Mutating an antibody Fv against a conjugal transfer protein

The target is a conjugal transfer protein, or possibly one domain of it: MDDKKNTQKQNPVFMREVRCPVHNLLIGRYDARDGLINATFYCPKCGREYTFTIKREQNFATYRKKS

The starting Fv, numbered sequentially along each chain, is: VH: EVKLEESGGGLVQPGGSMKLSCVASGFTFSDYIVNWVRQSPEKGLDWVAEIDLKINDYVTHYAESVKGRFTISRDDSKNSVYLQMNNLRPEDTGIYYCTPFRGPVFYWGQGTLVTVSA VL: DVVMTQTPLSLPVSLGDQASISCRSSQSLLDDFGDNFLHWFLQKPGQSPKLLIYKASNLASGVPERFSGSGSGTDFTLKISRVEAEDLGVYFCSQFLTLPYTFGGGTKLEIK

Computed backbone of the complex, before any changes:
């Protein structure tokens, strides 16, 4: 069933896309509240990996698990 | 032992419709972007359509010459890609290949012949 | 659209000769990471195309070392150091940098 207590739900407001810089292909997503630290994504069109470090965004309202 | 089997080609009159299928095995199909590419003596190799991965919501792209007439789709649970072709024209005649692609890997099927002739 | 121009259209050679095939694109195929999105395919008689060279210079798996690719930007070359009978067929270059993907017109390698 729905695990409402353990995790922040994926909320479209906080989700950010990771796109291949060459083909603009969507290769991943992350939660802006967490950011990314040395996260590696593979682009099948480029045939190579890209590594991202993206500072987390701040000043979000506190999320309360419900659904 | 990678296998790709295109099917559904044949003879059709102008204005007709046809649906091509490609069934894959021997690799993780859902990790591959899939294109249809056609080949004719008049135009050589001619890119037709592309369907992306699930993560990119199966986004599709079409050559201008087929936009509005052709629809690419996929069913990852069946390791299959399809090309619905409507309002066919003589210039659509050719051998149609499904081409799963995840660089540096490019696969080509054996092709299915589509002939559009009065 | 990126126009791909191959020369020659037909390339007759004797076995053991070197062969050279040119491909030119109307736009640069070089990305900001130093890769050229130019691929070579070989279509042997009665067969479908098969990847030969990936990103201008990287041999596909199982391709003999007598094949090589070079060039960058808009000018690319495929070379065969010593042509063998199994190399017969049509060679296509292609660009996969931008939609629509486009192909050269092909070069038919013919062996006397």
């Amino acid at each position: 069933m729905d695990d409402k207590k353990n995790t922040q739900k994926q909320n479209p407001v906080f989700m950010r896309e990771v796109r291949c810089p060459v083909h603009n292909l969507l290769i991943g997503r992350y939660d802006a509240r967490d950011g990314l630290i040395n996260a590696t994504f593979y682009c099948p069109k480029c045939g190579r990996e890209y590594t991202f470090t993206i500072k987390r965004e701040q000043n979000f309202a506190t999320y309360r698990k419900k659904s | 032992e990678v296998k790709l089997e295109e099917s559904g080609g044949g003879l059709v009159q102008p204005g007709g419709s046809m649906k091509l299928s490609c069934v894959a095995s021997g690799f993780t199909f859902s990790d591959y972007i899939v294109n249809w590419v056609r080949q004719s003596p008049e135009k050589g190799l001619d890119w037709v359509a592309e369907i992306d991965l699930k993560i990119n919501d199966y986004v599709t792209h079409y050559a201008e010459s087929v936009k509005g007439r052709f629809t690419i789709s996929r069913d990852d649970s069946k390791n299959s890609v399809y090309l619905q072709m409507n309002n066919l024209r003589p210039e659509d005649t050719g051998i149609y290949y499904c081409t799963p692609f995840r660089g540096p890997v490019f696969y080509w099927g054996q092709g299915t012949l589509v002939t559009v002739s009065a | 659209d990126v126009v791909m121009t191959q020369t020659p259209l037909s390339l007759p050679v004797s076995l053991g000769d070197q062969a050279s095939i040119s491909c030119r694109s109307s736009q640069s195929l070089l990305d900001d990471f130093g890769d050229n999105f130019l691929h070579w395919f070989l279509q042997k008689p009665g067969q479908s195309p098969k990847l030969l060279i990936y990103k201008a210079s990287n041999l596909a798996s199982g391709v003999p070392e007598r094949f090589s690719g070079s060039g960058s930007g808009t000018d690319f070359t495929l070379k065969i150091s010593r042509v063998e009978a199994e190399d017969l067929g049509v060679y296509f270059c292609s660009q996969f940098l931008t939609l629509p993907y486009t192909f050269g017109g092909g070069t038919k390698l013919e062996i006397k």

All structures and outcomes here are computed rather than measured, with each effect resting on how a predicted interface scores.

Q: What happens when the starting design, our first reference, takes heavy-chain G103D and light-chain F37L?

A: The variant ranks far lower. In the reference, the glycine makes backbone hydrogen bonds with target Y42 and P44, and the phenylalanine lies against target V22, H23 and C46. The variant has no reliable modelled pose, so burying a charge and losing an aromatic ring are only possible causes.

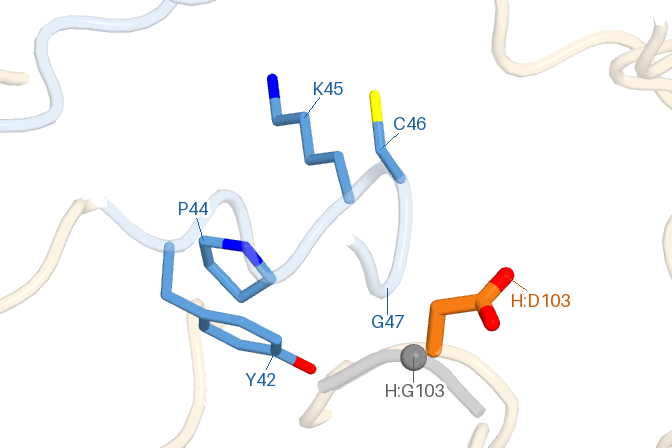
Heavy-chain G103D is shown near target Y42 and P44 to G47, with the old side chain gray, the new one orange and target residues blue. Dashes in these pictures mark polar contacts in a single prediction; a bond that most other predictions lack is treated as absent in the text.

Q: How do heavy-chain I55A and light-chain D31Y fare?

A: They give a poorer predicted binder. The alanine loses the isoleucine's backbone hydrogen bond to target R29 and only grazes target L26. The tyrosine still meets target V22 but cannot replace the aspartate's salt bridge to target R48, and light-chain D35 loses its bridge to that arginine too. Either mutation could be responsible.

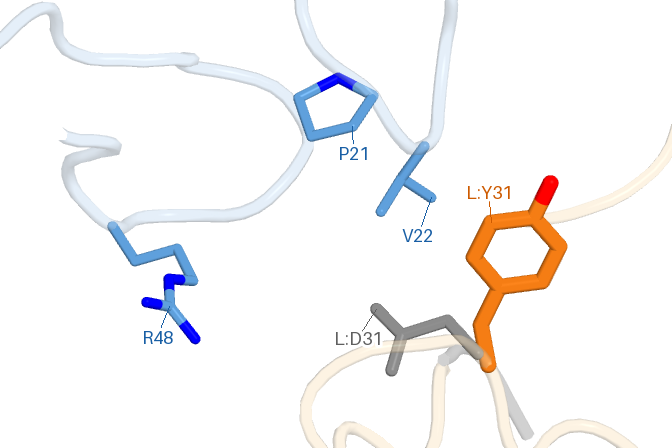
Light-chain D31Y is shown with target P21, V22 and R48.

Q: What about heavy-chain R102K with G103S, both in CDR-H3?

A: The ranking is about level, so the reference stays. Lysine only brushes target Y42 and P44, where arginine packed, but serine keeps both of the glycine's backbone hydrogen bonds. Heavy-chain D57 also gains a salt bridge to target R29. Position 103 apparently has room for a side chain.

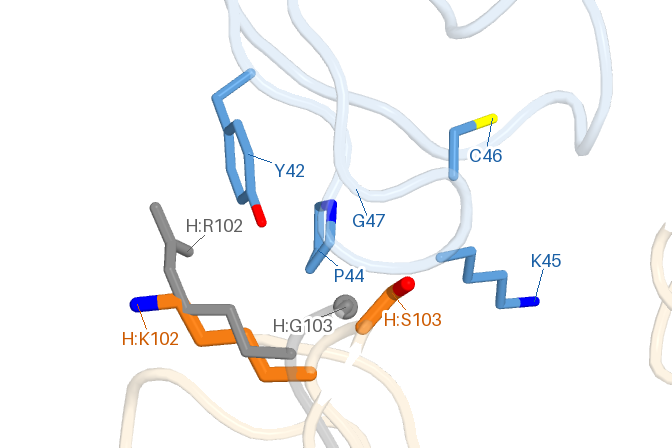
Heavy-chain G103S and R102K appear beside target Y42 and P44 to G47.

Q: Suppose we make heavy-chain R102P and light-chain D35A?

A: The result is far inferior by the score, and its pose is too uncertain to read. Alanine cannot make the aspartate's salt bridge to target R48. Proline removes the long side chain that lay on target Y42 and P44, and may also distort the loop.

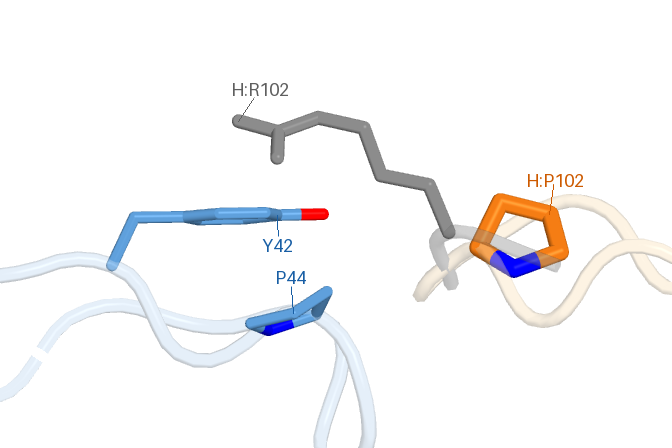
Heavy-chain R102P is drawn with target Y42 and P44.

Q: What comes of heavy-chain R102L with G103P?

A: This variant ranks far worse, again without a trustworthy pose. Leucine replaces the arginine lying on target Y42 and P44. Proline has no backbone NH to donate, which plausibly matters at a position that binds those residues through its backbone.

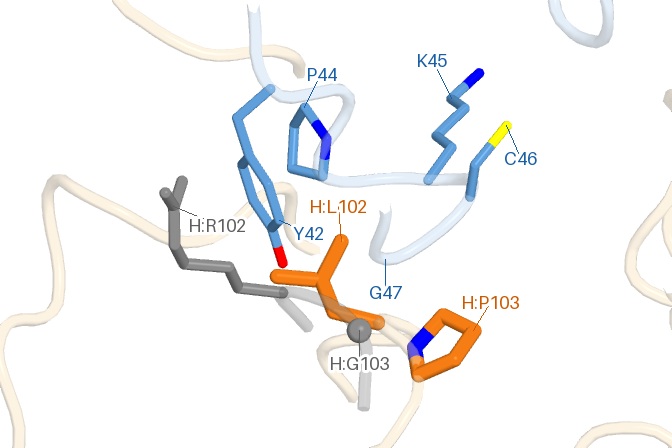
Heavy-chain G103P and R102L are seen near target Y42 and P44 to G47.

Q: How does the Fv respond to heavy-chain F101W and light-chain F37Y?

A: It ranks higher, and this variant becomes the reference. Tryptophan packs against target K45, and tyrosine against target V22, H23 and C46, just as the phenylalanines did. Larger aromatic side chains may cover these surfaces better, but the contacts do not explain the gain. Some even disappear, including the hydrogen bond from heavy-chain G103 to target Y42.

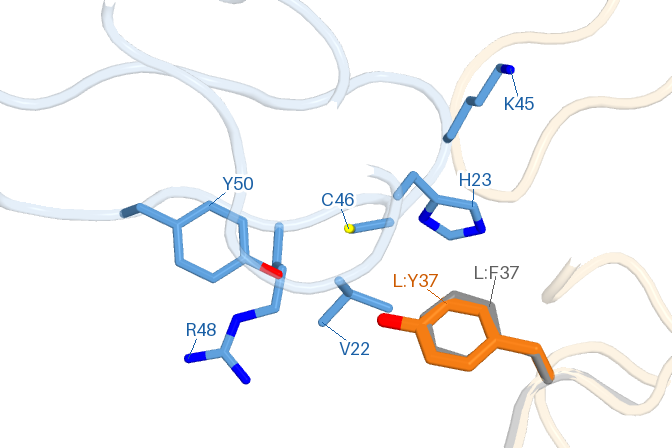
Light-chain F37Y is shown among target V22, H23, K45, C46, R48 and Y50.

Q: What do light-chain F96W and L97P do in CDR-L3?

A: They make the design a poorer predicted binder. Proline rests on target H23 and K45, gaining contact over the leucine, but tryptophan loses the phenylalanine's backbone hydrogen bond to target H23. Light-chain Y37 also leaves target V22, and light-chain Y101 loses its hydrogen bond to target K45. The new packing seems not to repay these losses.

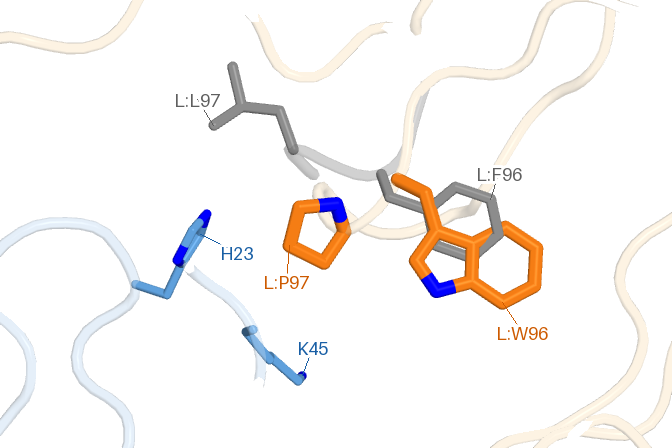
Light-chain L97P and F96W are shown with target H23 and K45, the old binder laid onto the new pose.

Q: Where do light-chain D35N and Y37M leave us in CDR-L1?

A: The variant ranks lower. Asparagine resembles aspartate in shape but lacks its charge, and the salt bridge to target R48 fades to a faint touch. Flexible methionine only skims target H23, K45 and C46, whereas the tyrosine ring sat against V22, H23 and C46. Both losses could contribute.

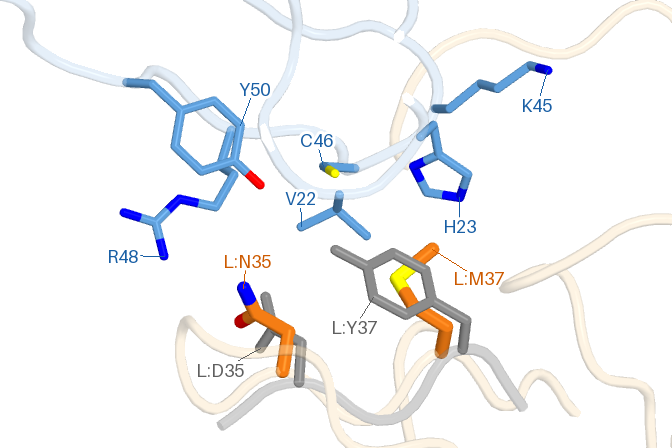
Light-chain Y37M and D35N appear with target V22, H23, K45, C46, R48 and Y50.

Q: What is the effect of heavy-chain I55L and N56D in CDR-H2?

A: The variant is superior by the score, and both mutations carry forward into a new reference. Isoleucine packed only on target I27 in the previous reference, while leucine covers L26 and I27 and makes a backbone hydrogen bond to target R29. Aspartate stays on target L26 but gives up the asparagine's hydrogen bond there and its contact with target L25, which heavy-chain D52 now meets. A closer fit along this hydrophobic stretch is a plausible reason, though neither mutation can be credited alone.

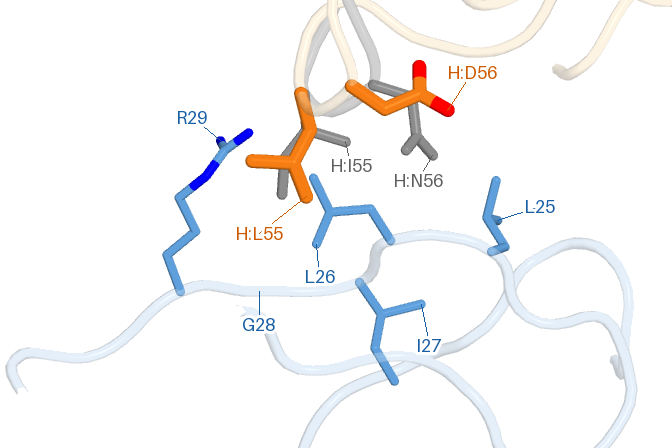
Heavy-chain I55L and N56D are drawn beside target L25 to R29.

Q: How about heavy-chain G103K with light-chain Y101N?

A: This pair ranks worse. Lysine keeps the backbone bond with target P44, adds hydrogen bonds to target Y42 and K45, and lies against K45 and C46. However, asparagine loses the tyrosine's light touch on target K45, and light-chain Y54 loses its hydrogen bond to the backbone of target C46. Another positive charge beside K45 may be unwelcome despite the added contacts.

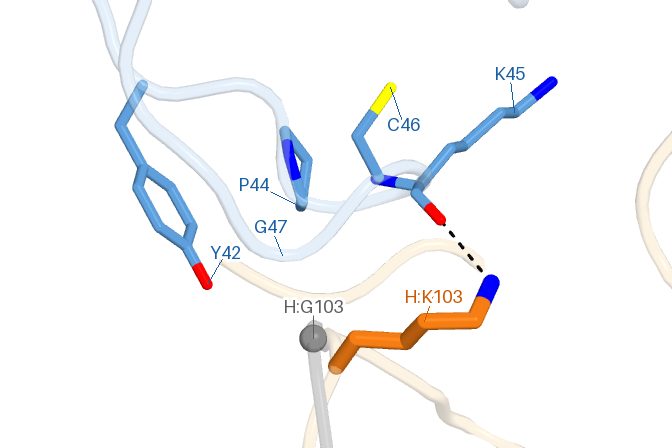
Heavy-chain G103K is shown against target Y42 and P44 to G47.

Q: What follows from light-chain F33A and Y101W?

A: The ranking hardly moves, and the reference is kept. Phenylalanine covered target P21, V22, R48 and Y50, whereas alanine just reaches R48. Tryptophan packs on target H23, where tyrosine only grazed target K45. One change may offset the other, or the ring at position 33 may matter less than its contacts suggest.

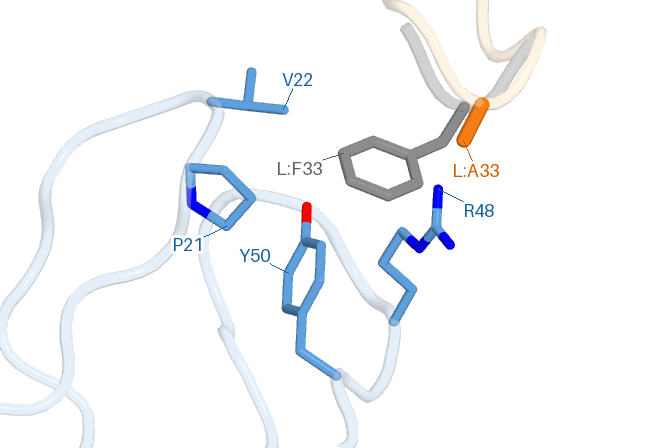
Light-chain F33A is seen with target P21, V22, R48 and Y50.

Q: And if we combine heavy-chain W101V with G103F?

A: The two designs rank about equally, so neither mutation is kept. Valine gives up the tryptophan's packing on target K45, but phenylalanine takes over that contact, keeps the backbone bond with target P44 and adds one to target Y42. The ring covering K45 can apparently come from either position.

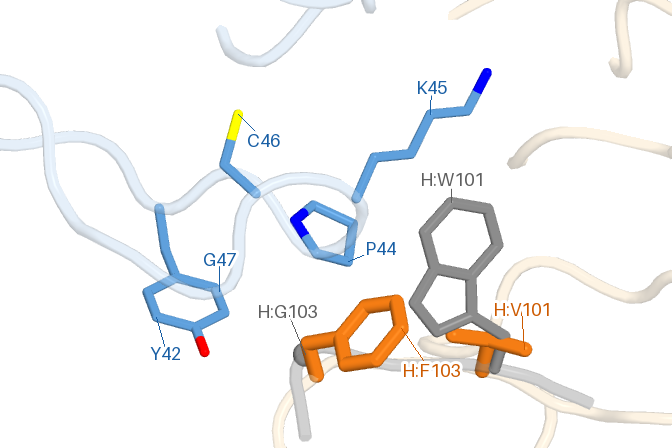
Heavy-chain G103F and W101V appear near target Y42 and P44 to G47.

Q: What do we get from heavy-chain D56N and G103P?

A: We get a far poorer predicted binder. Asparagine shifts its packing from target L26 to L25 and regains its hydrogen bond to the L26 backbone. Proline touches target K45, C46 and G47 and bonds to Y42, but loses the backbone pairing with P44. Heavy-chain L55, heavy-chain W101 and light-chain Y54 also lose their holds on target R29, K45 and C46, respectively. Both variants with this proline fall steeply, which points to its missing NH and rigid ring without isolating them.

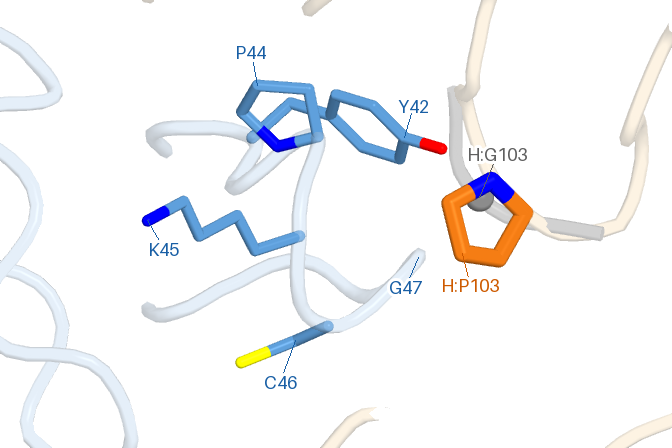
Heavy-chain G103P is drawn with target Y42 and P44 to G47.

Q: How do heavy-chain D52Y and light-chain K55L compare with the reference?

A: They rank far lower. Tyrosine keeps the aspartate's contact with target L25, but trades its salt bridge to target K45 for packing and a hydrogen bond. Leucine cannot make the lysine's hydrogen bond to the backbone of target C46, and light-chain Y54 loses its bond there as well. Weakening the polar anchors on both neighbouring target residues probably explains the drop.

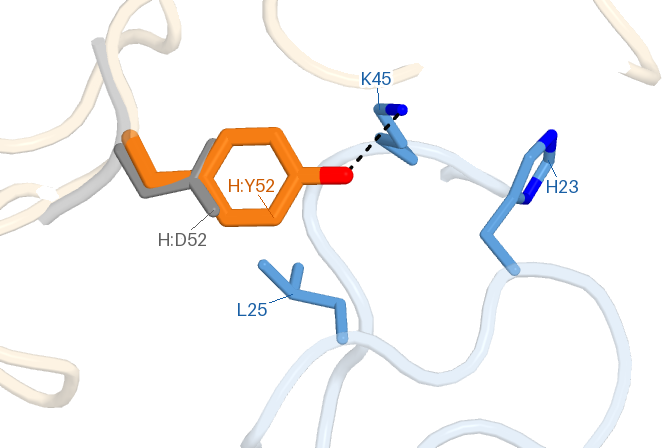
Heavy-chain D52Y is shown beside target H23, L25 and K45.

Q: What results from light-chain F33L and Y37D?

A: This design is far inferior by the score. Leucine keeps the phenylalanine's contacts except target P21, while aspartate holds none of the tyrosine's contacts with target V22, H23 and C46. Heavy-chain D52 also loses its salt bridge to target K45. Since even alanine was tolerated at position 33 in another pairing, replacing the ring at 37 with a small charged group is the likelier cause.

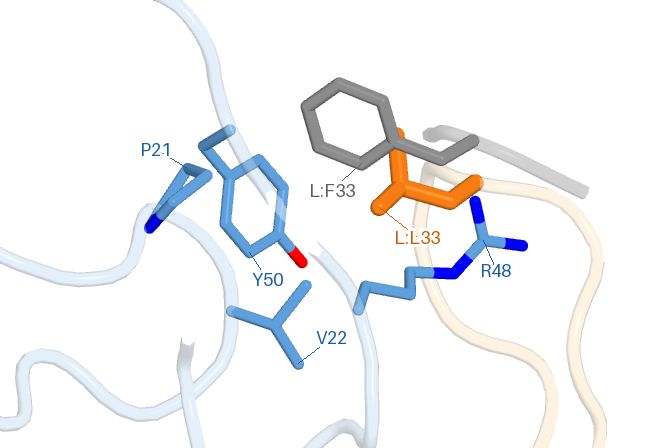
Light-chain F33L appears with target P21, V22, R48 and Y50.

Q: What happens with heavy-chain D56E and light-chain L97A?

A: The variant ranks worse. The longer glutamate keeps contact with target L26 and adds packing on L25, a hydrogen bond to the L26 backbone and a salt bridge to target R19. Alanine, like the leucine before it, scarcely meets the target. Heavy-chain L55 loses its backbone bond to target R29, which may count against the gains, but the contacts give no clear explanation.

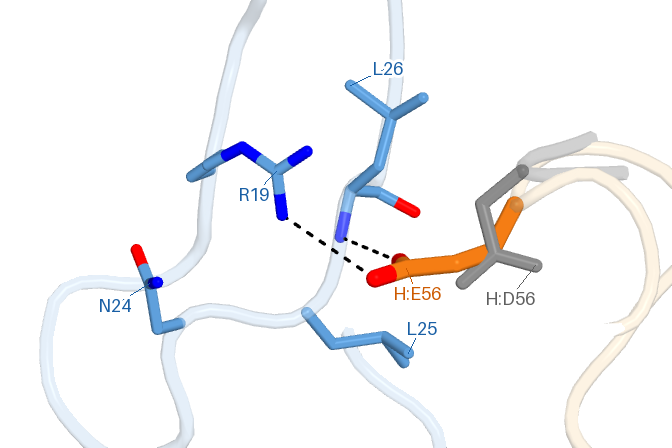
Heavy-chain D56E is seen near target R19, N24, L25 and L26.

The best design overall carries heavy-chain I55L, N56D and F101W with light-chain F37Y. It ranks far higher than the start, and its predicted interface is moderately confident: VH: EVKLEESGGGLVQPGGSMKLSCVASGFTFSDYIVNWVRQSPEKGLDWVAEIDLKLDDYVTHYAESVKGRFTISRDDSKNSVYLQMNNLRPEDTGIYYCTPWRGPVFYWGQGTLVTVSA VL: DVVMTQTPLSLPVSLGDQASISCRSSQSLLDDFGDNYLHWFLQKPGQSPKLLIYKASNLASGVPERFSGSGSGTDFTLKISRVEAEDLGVYFCSQFLTLPYTFGGGTKLEIK

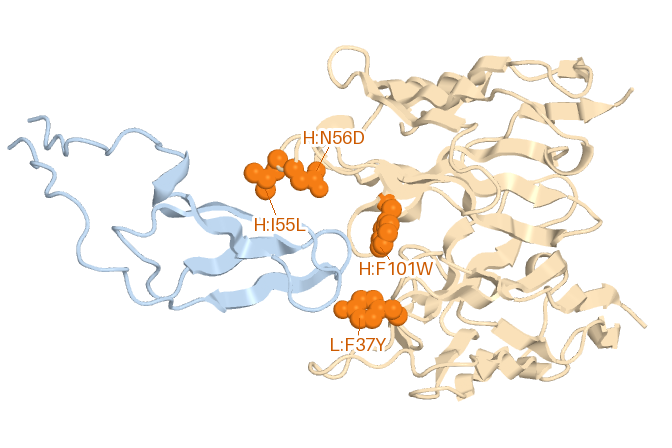
The final complex shows the target in pale blue and the binder in pale orange, with side chains that differ from the start as orange spheres.

Q: What does this target want from a binder?

A: The predictions favor acidic partners for its basic residues, with heavy-chain E50 and D52 at target K45 and light-chain D35 at target R48. They favor an aromatic ring at light-chain 37 against target V22, H23 and C46, and another over target K45, here heavy-chain W101. Heavy-chain I33 and R102 pack around target P44, while heavy-chain L55, paired with D56, suits target L26 and I27.

Hydrogen bonds involving the backbone complete the modelled interface, joining heavy-chain G103 to target P44, heavy-chain L55 to target R29, light-chain F96 to target H23, and light-chain Y54 and K55 to target C46. Light-chain 33 looks more forgiving, and heavy-chain 103 can take serine or phenylalanine in the pairings tried.

Because every mutation comes with a partner, the cautions are inferences. The predictions argue against proline or a charge at heavy-chain 103, a nonaromatic residue at light-chain 37, removal of the acids at heavy-chain 52 and light-chain 35, and extra contacts that come at the expense of those backbone bonds.